The starting design is a 125-residue nanobody (VHH) set against a bacterial MarR family transcriptional regulator. All structures and binding effects here are computed, not measured.

Target sequence: MDDESTHEPTLEDFALAISLLVRRIRADAPPELREFSWTQKAVLTRLEKEGAMTSADLARAERIKPQSMSSAIASLVTMGLIERHAHPTDGRQMLIKLSAKGTKLRRTTREAKHAWLAQAITRLNKQEQALLFKAGALIARMVEDERD

Starting design: QVQLVESGGGSVQAGGSLRLSCAASGNVSSLFLMGWFRQGPGKEREGVASINTKTGSRYYTDSVKGRFTISQDNAKNTIYLQMNSLKPEDTAMYFCAGFGNTYDPSTDSPFKEYWGRGTQVTVSS

Structure prediction before any mutation:
Amino acid sequence: MDDESTHEPTLEDFALAISLLVRRIRADAPPELREFSWTQKAVLTRLEKEGAMTSADLARAERIKPQSMSSAIASLVTMGLIERHAHPTDGRQMLIKLSAKGTKLRRTTREAKHAWLAQAITRLNKQEQALLFKAGALIARMVEDERD
Amino acid sequence: QVQLVESGGGSVQAGGSLRLSCAASGNVSSLFLMGWFRQGPGKEREGVASINTKTGSRYYTDSVKGRFTISQDNAKNTIYLQMNSLKPEDTAMYFCAGFGNTYDPSTDSPFKEYWGRGTQVTVSS
Repeated sequence: MDDESTHEPTLEDFALAISLLVRRIRADAPPELREFSWTQKAVLTRLEKEGAMTSADLARAERIKPQSMSSAIASLVTMGLIERHAHPTDGRQMLIKLSAKGTKLRRTTREAKHAWLAQAITRLNKQEQALLFKAGALIARMVEDERD
Repeated sequence: QVQLVESGGGSVQAGGSLRLSCAASGNVSSLFLMGWFRQGPGKEREGVASINTKTGSRYYTDSVKGRFTISQDNAKNTIYLQMNSLKPEDTAMYFCAGFGNTYDPSTDSPFKEYWGRGTQVTVSS
């Protein structure tokens, strides 16, 4: 039980605060990303996180039908956001990776999303900033432990 | 910034087995693919087997399917090549390779390449 009983945040208050934070961060996402399908966004995110993958690996990782994945990949290639390259050890297979344009889009998207957060943090004192970043580390650990 | 060190090469009679190891150190998280290449006498270097270190997907050249198995131990940043039913045709210098997801302008490659020094495998009839 906290020492300050006059205003004690509940679990519901905490969950709402996290939801509001995420929503505010996402509000600054570049408008062109709002036109991408869910599958296209998933492909870009997966390739950024895990690097080059085959179409089969992508479909398996995202639990998306191969035909739908193939369509999303073709569209993203046409946009110049991803590329196909020969697999280094098996030239019969193609690896899908972010292009330079795709990598830049992911970077600028992340920067745009975080622009408000970066400024909001500067309005906090140093103790509050340290607390916030420690809380972020705890949240990341809680989520990572669930995955395994 | 990534170093690869092979071990486990040697001489063996046809039908025998060897296990190669490749330990990666440095910025190993930058790698998405690790694998084995080999170069026999008077031949060009060829890919043998690889594993996507993020997804676990494995690839084998046709001549080694069913005989060779690639695996990884992420805790040790190490991949292994179990080579069974070895044939004289498998005689080669075996190189460990790692691939990063960064374009390399010096080689005009879509992937940054890291190579070990190689380990000799000799299969006598």

Numbering runs sequentially along each chain rather than following an antibody scheme. The binder's CDR2 lies along target Glu50 to Asp57, while its CDR3 meets target Gly51, Ala52 and the strand residues His85, Leu95 and Lys97. Binder Leu33, Phe37 and Phe99 gather around the target loop at Pro88. Mutations always refer to the binder, and each is judged against the best design so far, called the reference.

## Design 1: N101H

N101H replaces CDR3 Asn101, which rests on target Gly51 and hydrogen-bonds to the Ala52 backbone. Due to this mutation, the predicted interaction is undermined. No reliable pose emerges; a ring may fit poorly so close to the target backbone.

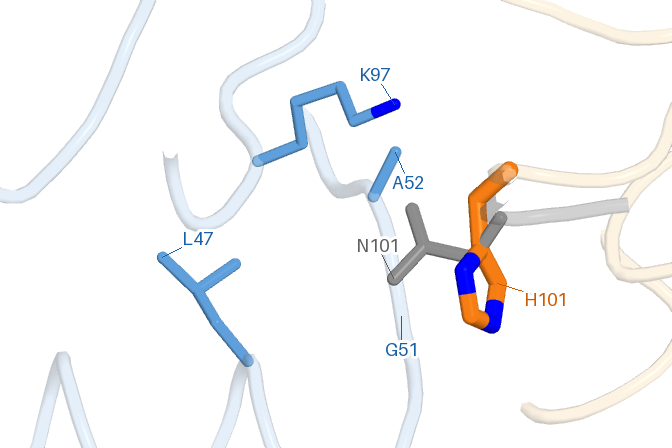
N101H near target Gly51, Ala52 and Lys97, with the old side chain gray, the new one orange and target residues blue. Throughout, dashed lines are the polar contacts of just the one model drawn; the text follows the consensus of the predictions, so the two can differ.

## Design 2: T55K

T55K changes CDR2 Thr55, which leans on target Met53. The variant is predicted to be the weaker binder. Its placement is uncertain, but a charged tip plausibly suits methionine poorly.

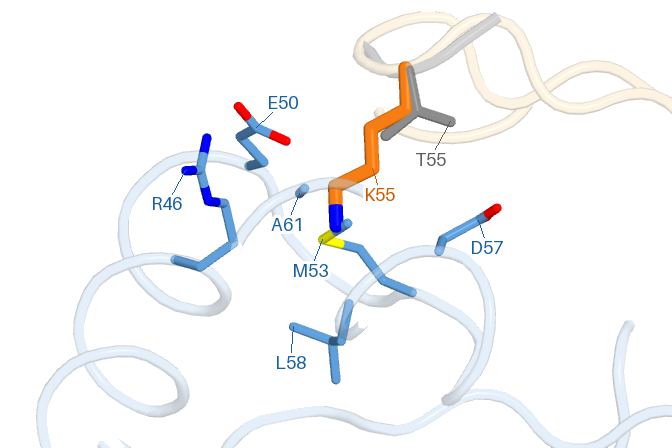
T55K overlaid on the reference pose, near target Glu50, Met53 and Asp57.

## Design 3: N101K+Y103V

N101K+Y103V alters Asn101, at target Gly51 and Ala52, and Tyr103, which grazes target Lys97. Carrying both, the modelled complex appears less stable than the reference. The pose is unresolved, though losing the Ala52 hydrogen bond could contribute.

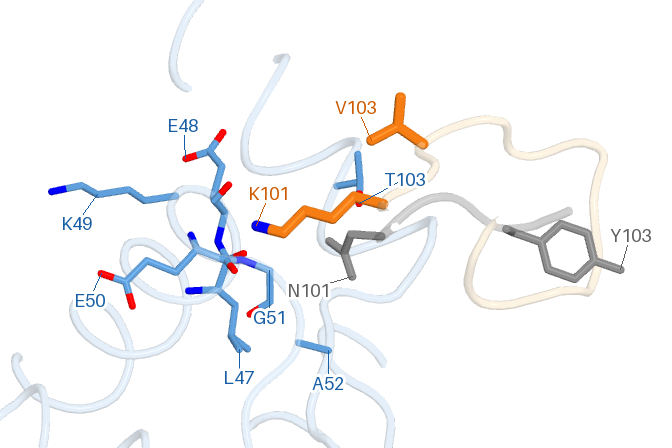
N101K+Y103V overlaid on the reference pose, near target Leu47 to Ala52.

## Design 4: F99L+N101V

F99L+N101V removes a CDR3 ring from target Pro88 and the amide that bonds to target Ala52. Due to the pair, computed binding is weakened. No dependable pose results. Valine's side chain cannot hydrogen-bond and leucine offers proline no aromatic face, so either may be responsible.

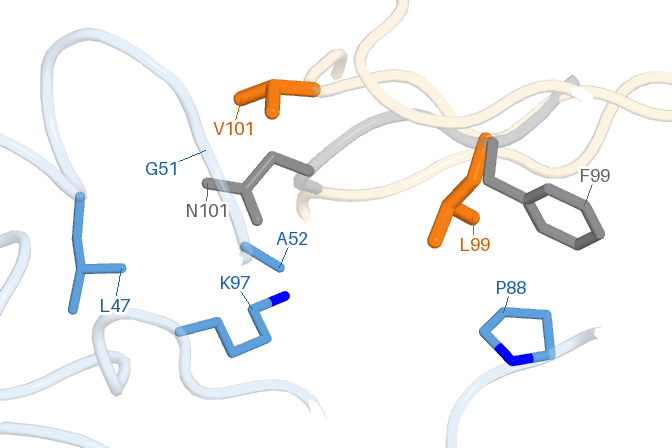
F99L+N101V overlaid on the reference pose, near target Gly51, Ala52 and Pro88.

## Design 5: T55I

T55I makes the residue on target Met53 fully nonpolar. The variant is predicted to be a far stronger binder and becomes the reference. Ile55 lies against both Met53 and Asp57 of the target, although binder Leu33 loses target His87 and binder Tyr59 loses target Gln93. Isoleucine keeps threonine's branching and probably covers the hydrophobic methionine better.

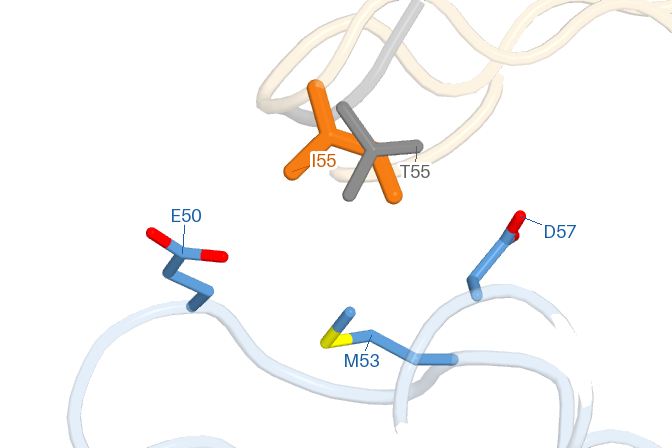
T55I beside target Glu50, Met53 and Asp57.

## Design 6: I55N+N101Q+P110I

I55N+N101Q+P110I changes Ile55 on target Met53 and Asp57, Asn101 at target Ala52, and CDR3 Pro110, which touches target His85 and makes a backbone hydrogen bond to Lys97. With these mutations, the modelled complex appears far less stable. Without a trustworthy pose, the loss cannot be apportioned.

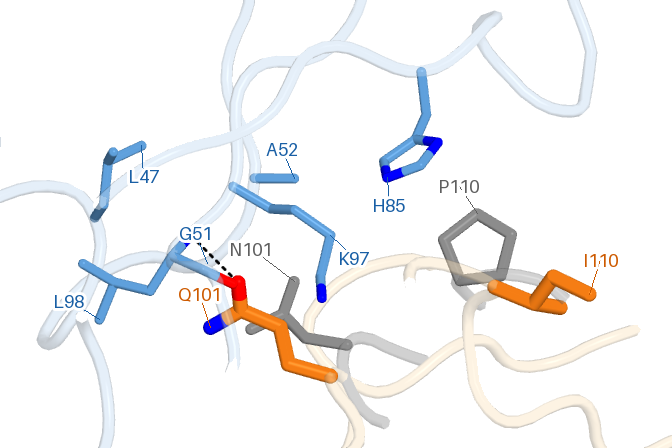
N101Q and P110I near target Ala52, His85 and Lys97.

## Design 7: P110G

P110G removes the proline that meets target His85 and Lys97. Due to this alone, the predicted interaction is severely undermined. Gly110 only brushes His85 and loses the Lys97 bond, while binder Tyr103 picks up contact with His85. Proline likely supplies both packing surface and the rigidity that aims its backbone.

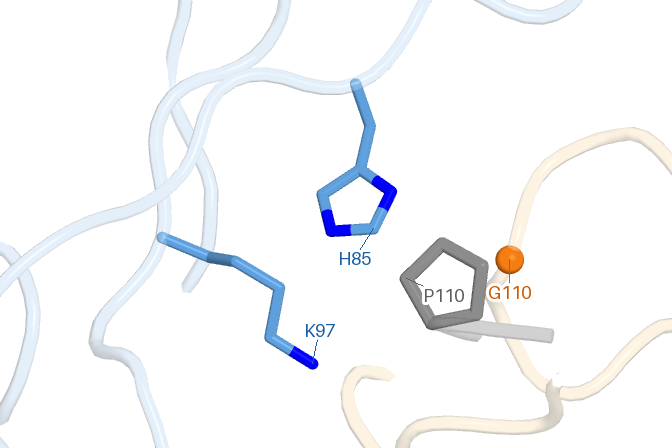
P110G beside target His85 and Lys97.

## Design 8: I55T+F99W+P110G

I55T+F99W+P110G restores threonine at target Met53, enlarges the ring on target Pro88 and takes proline off target His85. The variant is expected to bind far more weakly. Its pose is unclear, but Thr55 and Gly110 are each unfavorable separately, so little can be inferred about Trp99.

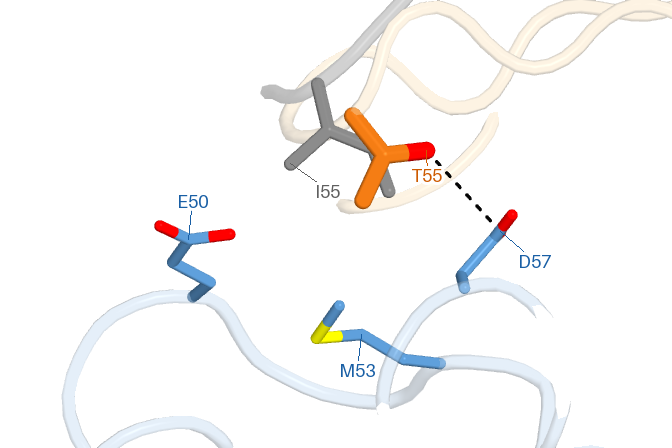
I55T beside target Glu50, Met53 and Asp57.

## Design 9: N52Q+N101D

N52Q+N101D lengthens CDR2 Asn52, now only skimming target Ala52 and Met53, and adds charge where Asn101 meets target Gly51 and Ala52. Carrying both, the modelled complex appears more stable and becomes the reference.

Gln52 hydrogen-bonds to the target backbone at Glu50 and Ala52. Asp101 keeps asparagine's contacts and adds a salt bridge to target Lys97. Binder Lys54 and Ile55 gain contact with target Glu50, and binder Leu33 regains target His87. Longer reach and complementary charge may both help, but neither is tested alone.

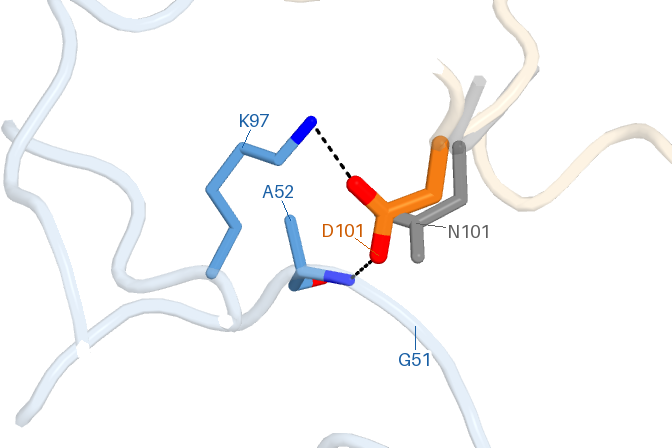
N101D beside target Gly51, Ala52 and Lys97.

## Design 10: I55D

I55D replaces the isoleucine nestled against target Glu50, Met53 and Asp57. Due to this mutation, computed binding falls sharply. No clear pose forms, and repulsion from the neighboring target acids is a likely cause, along with lost hydrophobic contact.

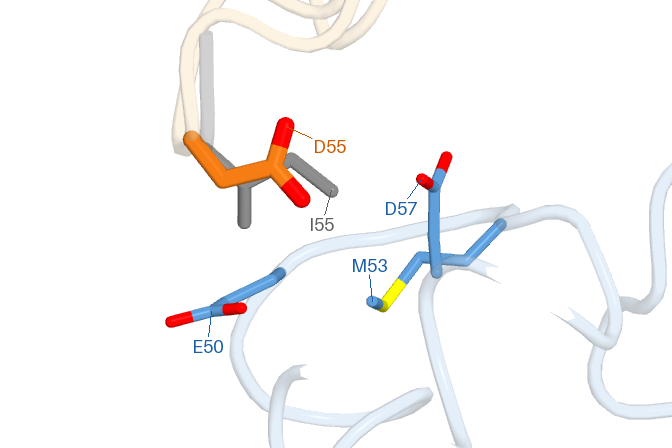
I55D overlaid on the reference pose, near target Glu50, Met53 and Asp57.

## Design 11: G100E+F111W

G100E+F111W changes Gly100, which has no lasting target contact, and Phe111, which sits among target Ala52, His85, Pro88, Leu95 and Lys97. The variant is predicted to be much the weaker binder. Its placement is unreliable; replacing glycine could distort CDR3, or the larger ring could crowd its site.

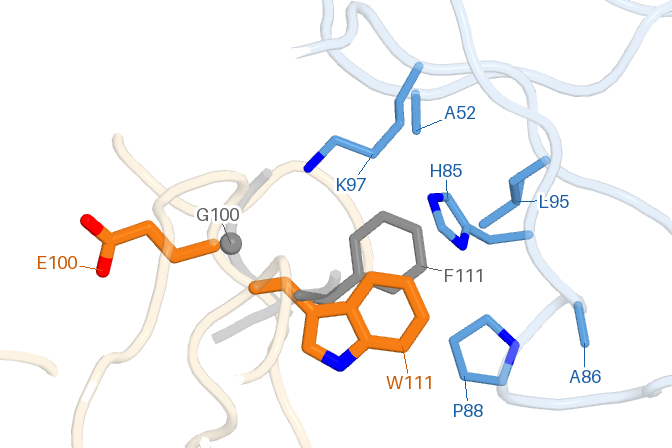
G100E+F111W overlaid on the reference pose, near target His85, Pro88 and Leu95.

## Design 12: Q52Y+F99V

Q52Y+F99V exchanges the glutamine bonded to target Glu50 and Ala52 and the ring on target Pro88. With both, the modelled complex appears far less stable. No pose is convincing, though bulk at binder position 52 and lost surface at 99 are plausible causes.

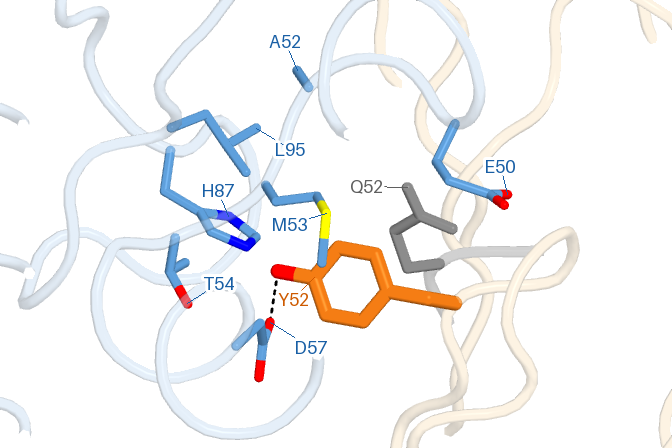
Q52Y near target Glu50, Ala52 and Met53.

## Design 13: F32T+I55K

F32T+I55K replaces CDR1 Phe32, on target Ala52 and Leu95, and Ile55, on target Glu50, Met53 and Asp57. Due to these mutations, the predicted interaction is greatly weakened. The geometry is uncertain, but both put polar groups where hydrophobic ones probably help.

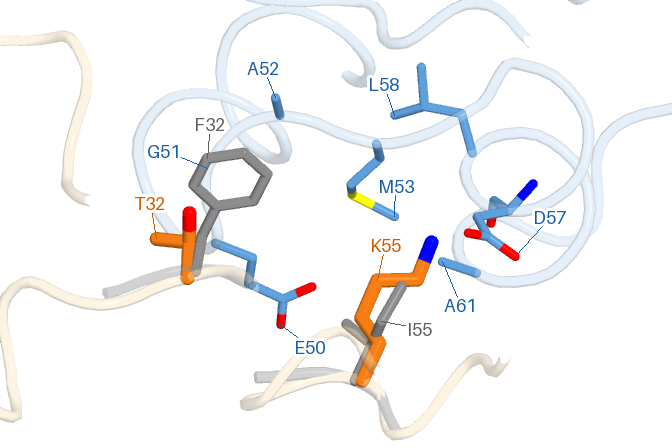
F32T+I55K overlaid on the reference pose, near target Ala52, Met53 and Asp57.

## Design 14: I55N+F99Y+F111H

I55N+F99Y+F111H alters the residues covering target Met53, Pro88 and the patch around Leu95. The variant is computed to bind far more weakly. It has no settled pose; added polarity may be costly at any of these sites.

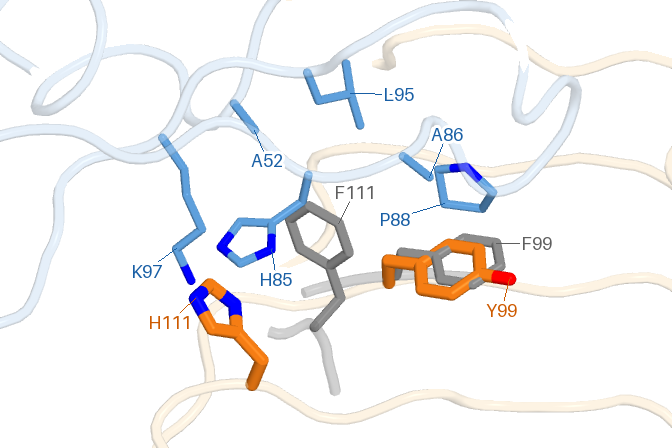
F99Y and F111H overlaid on the reference pose, near target His85, Pro88 and Leu95.

## Design 15: S30R+F111W+E113K

S30R+F111W+E113K enlarges Phe111, on the patch around target Leu95, and changes Ser30 and Glu113, neither in steady contact with the target. Carrying these, the modelled complex appears more stable and becomes the reference.

Trp111 keeps phenylalanine's partners, while Arg30 and Lys113 form no lasting contacts. Binder Tyr59 and Phe99 gain target Gln93 and Thr89, respectively, while binder Phe37 and Asp101 lose target Pro88 and Gly51. Binder Lys65 nears the like-charged target Arg92. Tryptophan may fill its site better, but the contacts do not single out a cause. Its tolerance here points to G100E as the problem in design 11.

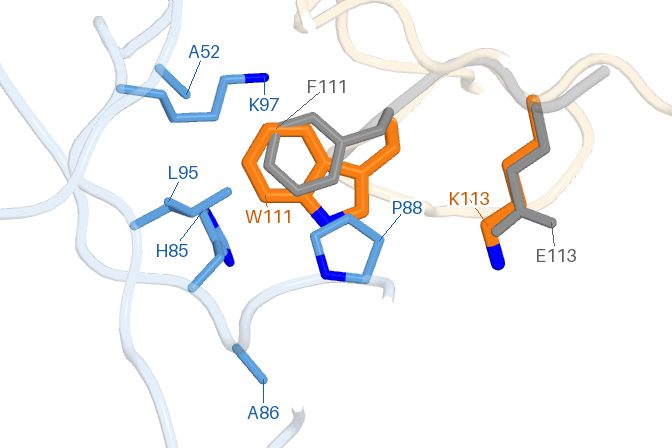
F111W and E113K, with target His85, Pro88, Leu95 and Lys97.

## Design 16: F32Y+Y103S

F32Y+Y103S adds a hydroxyl to the ring on target Ala52 and Leu95, and shortens Tyr103, which lightly touches target Lys97. Due to the pair, the predicted interaction is undermined. Tyr32 shifts to target Gly51, Ser103 makes no steady contact, and binder Asp101 loses its bond to target Ala52. The hydroxyl may be unwelcome in that nonpolar spot.

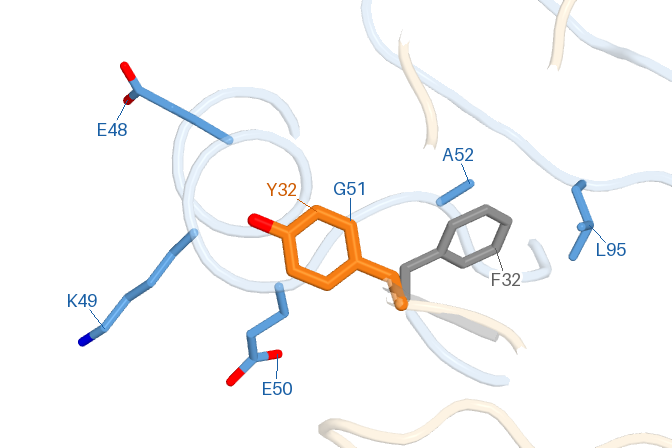
F32Y near target Gly51, Ala52 and Leu95.

## Design 17: I55R

I55R replaces the isoleucine on target Glu50, Met53 and Asp57. The variant is predicted to be the weaker binder. Arg55 forms a salt bridge with target Glu50 and touches Met53 and Ala61, but approaches target Arg46, and binder Tyr59 loses its hydrogen bond to target Asp57. These costs apparently outweigh the new ion pair.

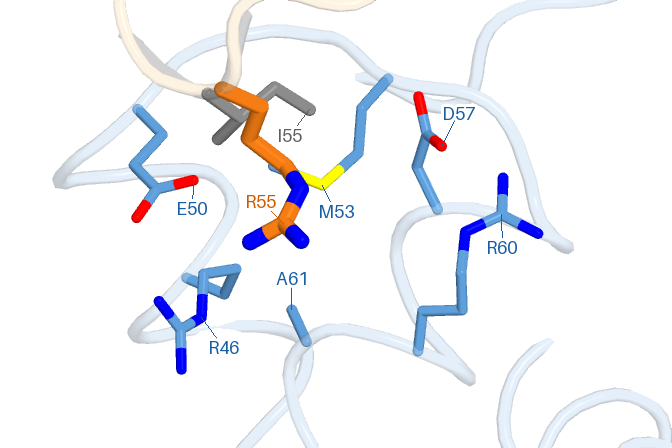
I55R among target Arg46, Glu50, Met53 and Ala61.

## Design 18: F32L+Y103H+P110S

F32L+Y103H+P110S changes Phe32 on target Ala52 and Leu95, Tyr103 at the edge of target Lys97, and Pro110 on target His85 and Lys97. With these mutations, the modelled complex appears far less stable. Leu32 moves to target Gly51, His103 has no stable partner, and Ser110 merely grazes target Lys97. Binder Leu33, Phe99 and Asp101 also lose contacts, suggesting a wider loosening.

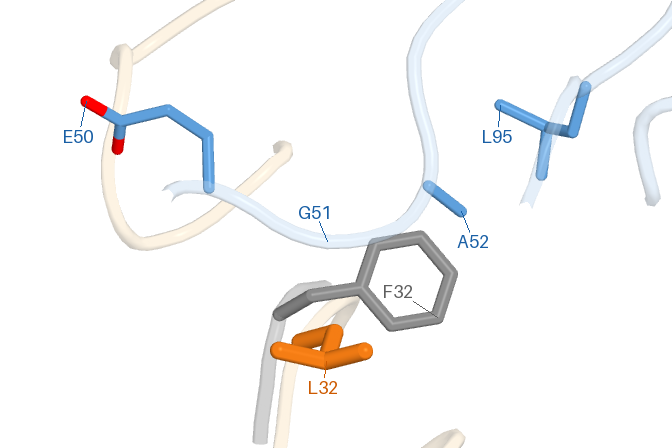
F32L near target Gly51, Ala52 and Leu95.

## The resulting design

The best overall is design 15, carrying S30R+N52Q+T55I+N101D+F111W+E113K. It is predicted to bind far better than the start, with a confidently modelled interface.

Final sequence: QVQLVESGGGSVQAGGSLRLSCAASGNVSRLFLMGWFRQGPGKEREGVASIQTKIGSRYYTDSVKGRFTISQDNAKNTIYLQMNSLKPEDTAMYFCAGFGDTYDPSTDSPWKKYWGRGTQVTVSS

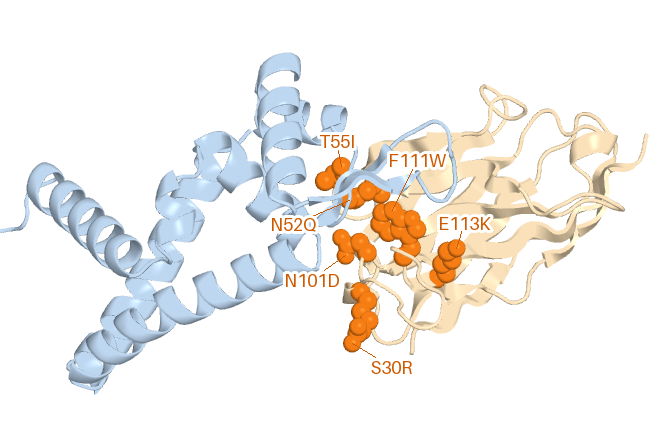
The final complex, with the target pale blue, the binder pale orange and mutated side chains as orange spheres.

## What the target wants

The predictions favor a branched hydrophobic residue at binder position 55, covering target Met53; isoleucine there is the only gain traced to a single mutation. They also favor Pro110 against target His85 and, on evidence from combined mutations, aromatic rings: Phe32 on target Ala52 and Leu95, Phe99 on target Pro88, and tryptophan or phenylalanine at 111.

Binder Gln52 and Asp101, favored as a pair, supply hydrogen bonds to the target backbone around Ala52. Asp101 also meets target Lys97, in the final model through a backbone hydrogen bond rather than a salt bridge.

The predictions argue against either charge at binder position 55, histidine at 101 and glycine at 110. More tentatively, they disfavor replacing Gly100 or making the interface rings smaller or more polar.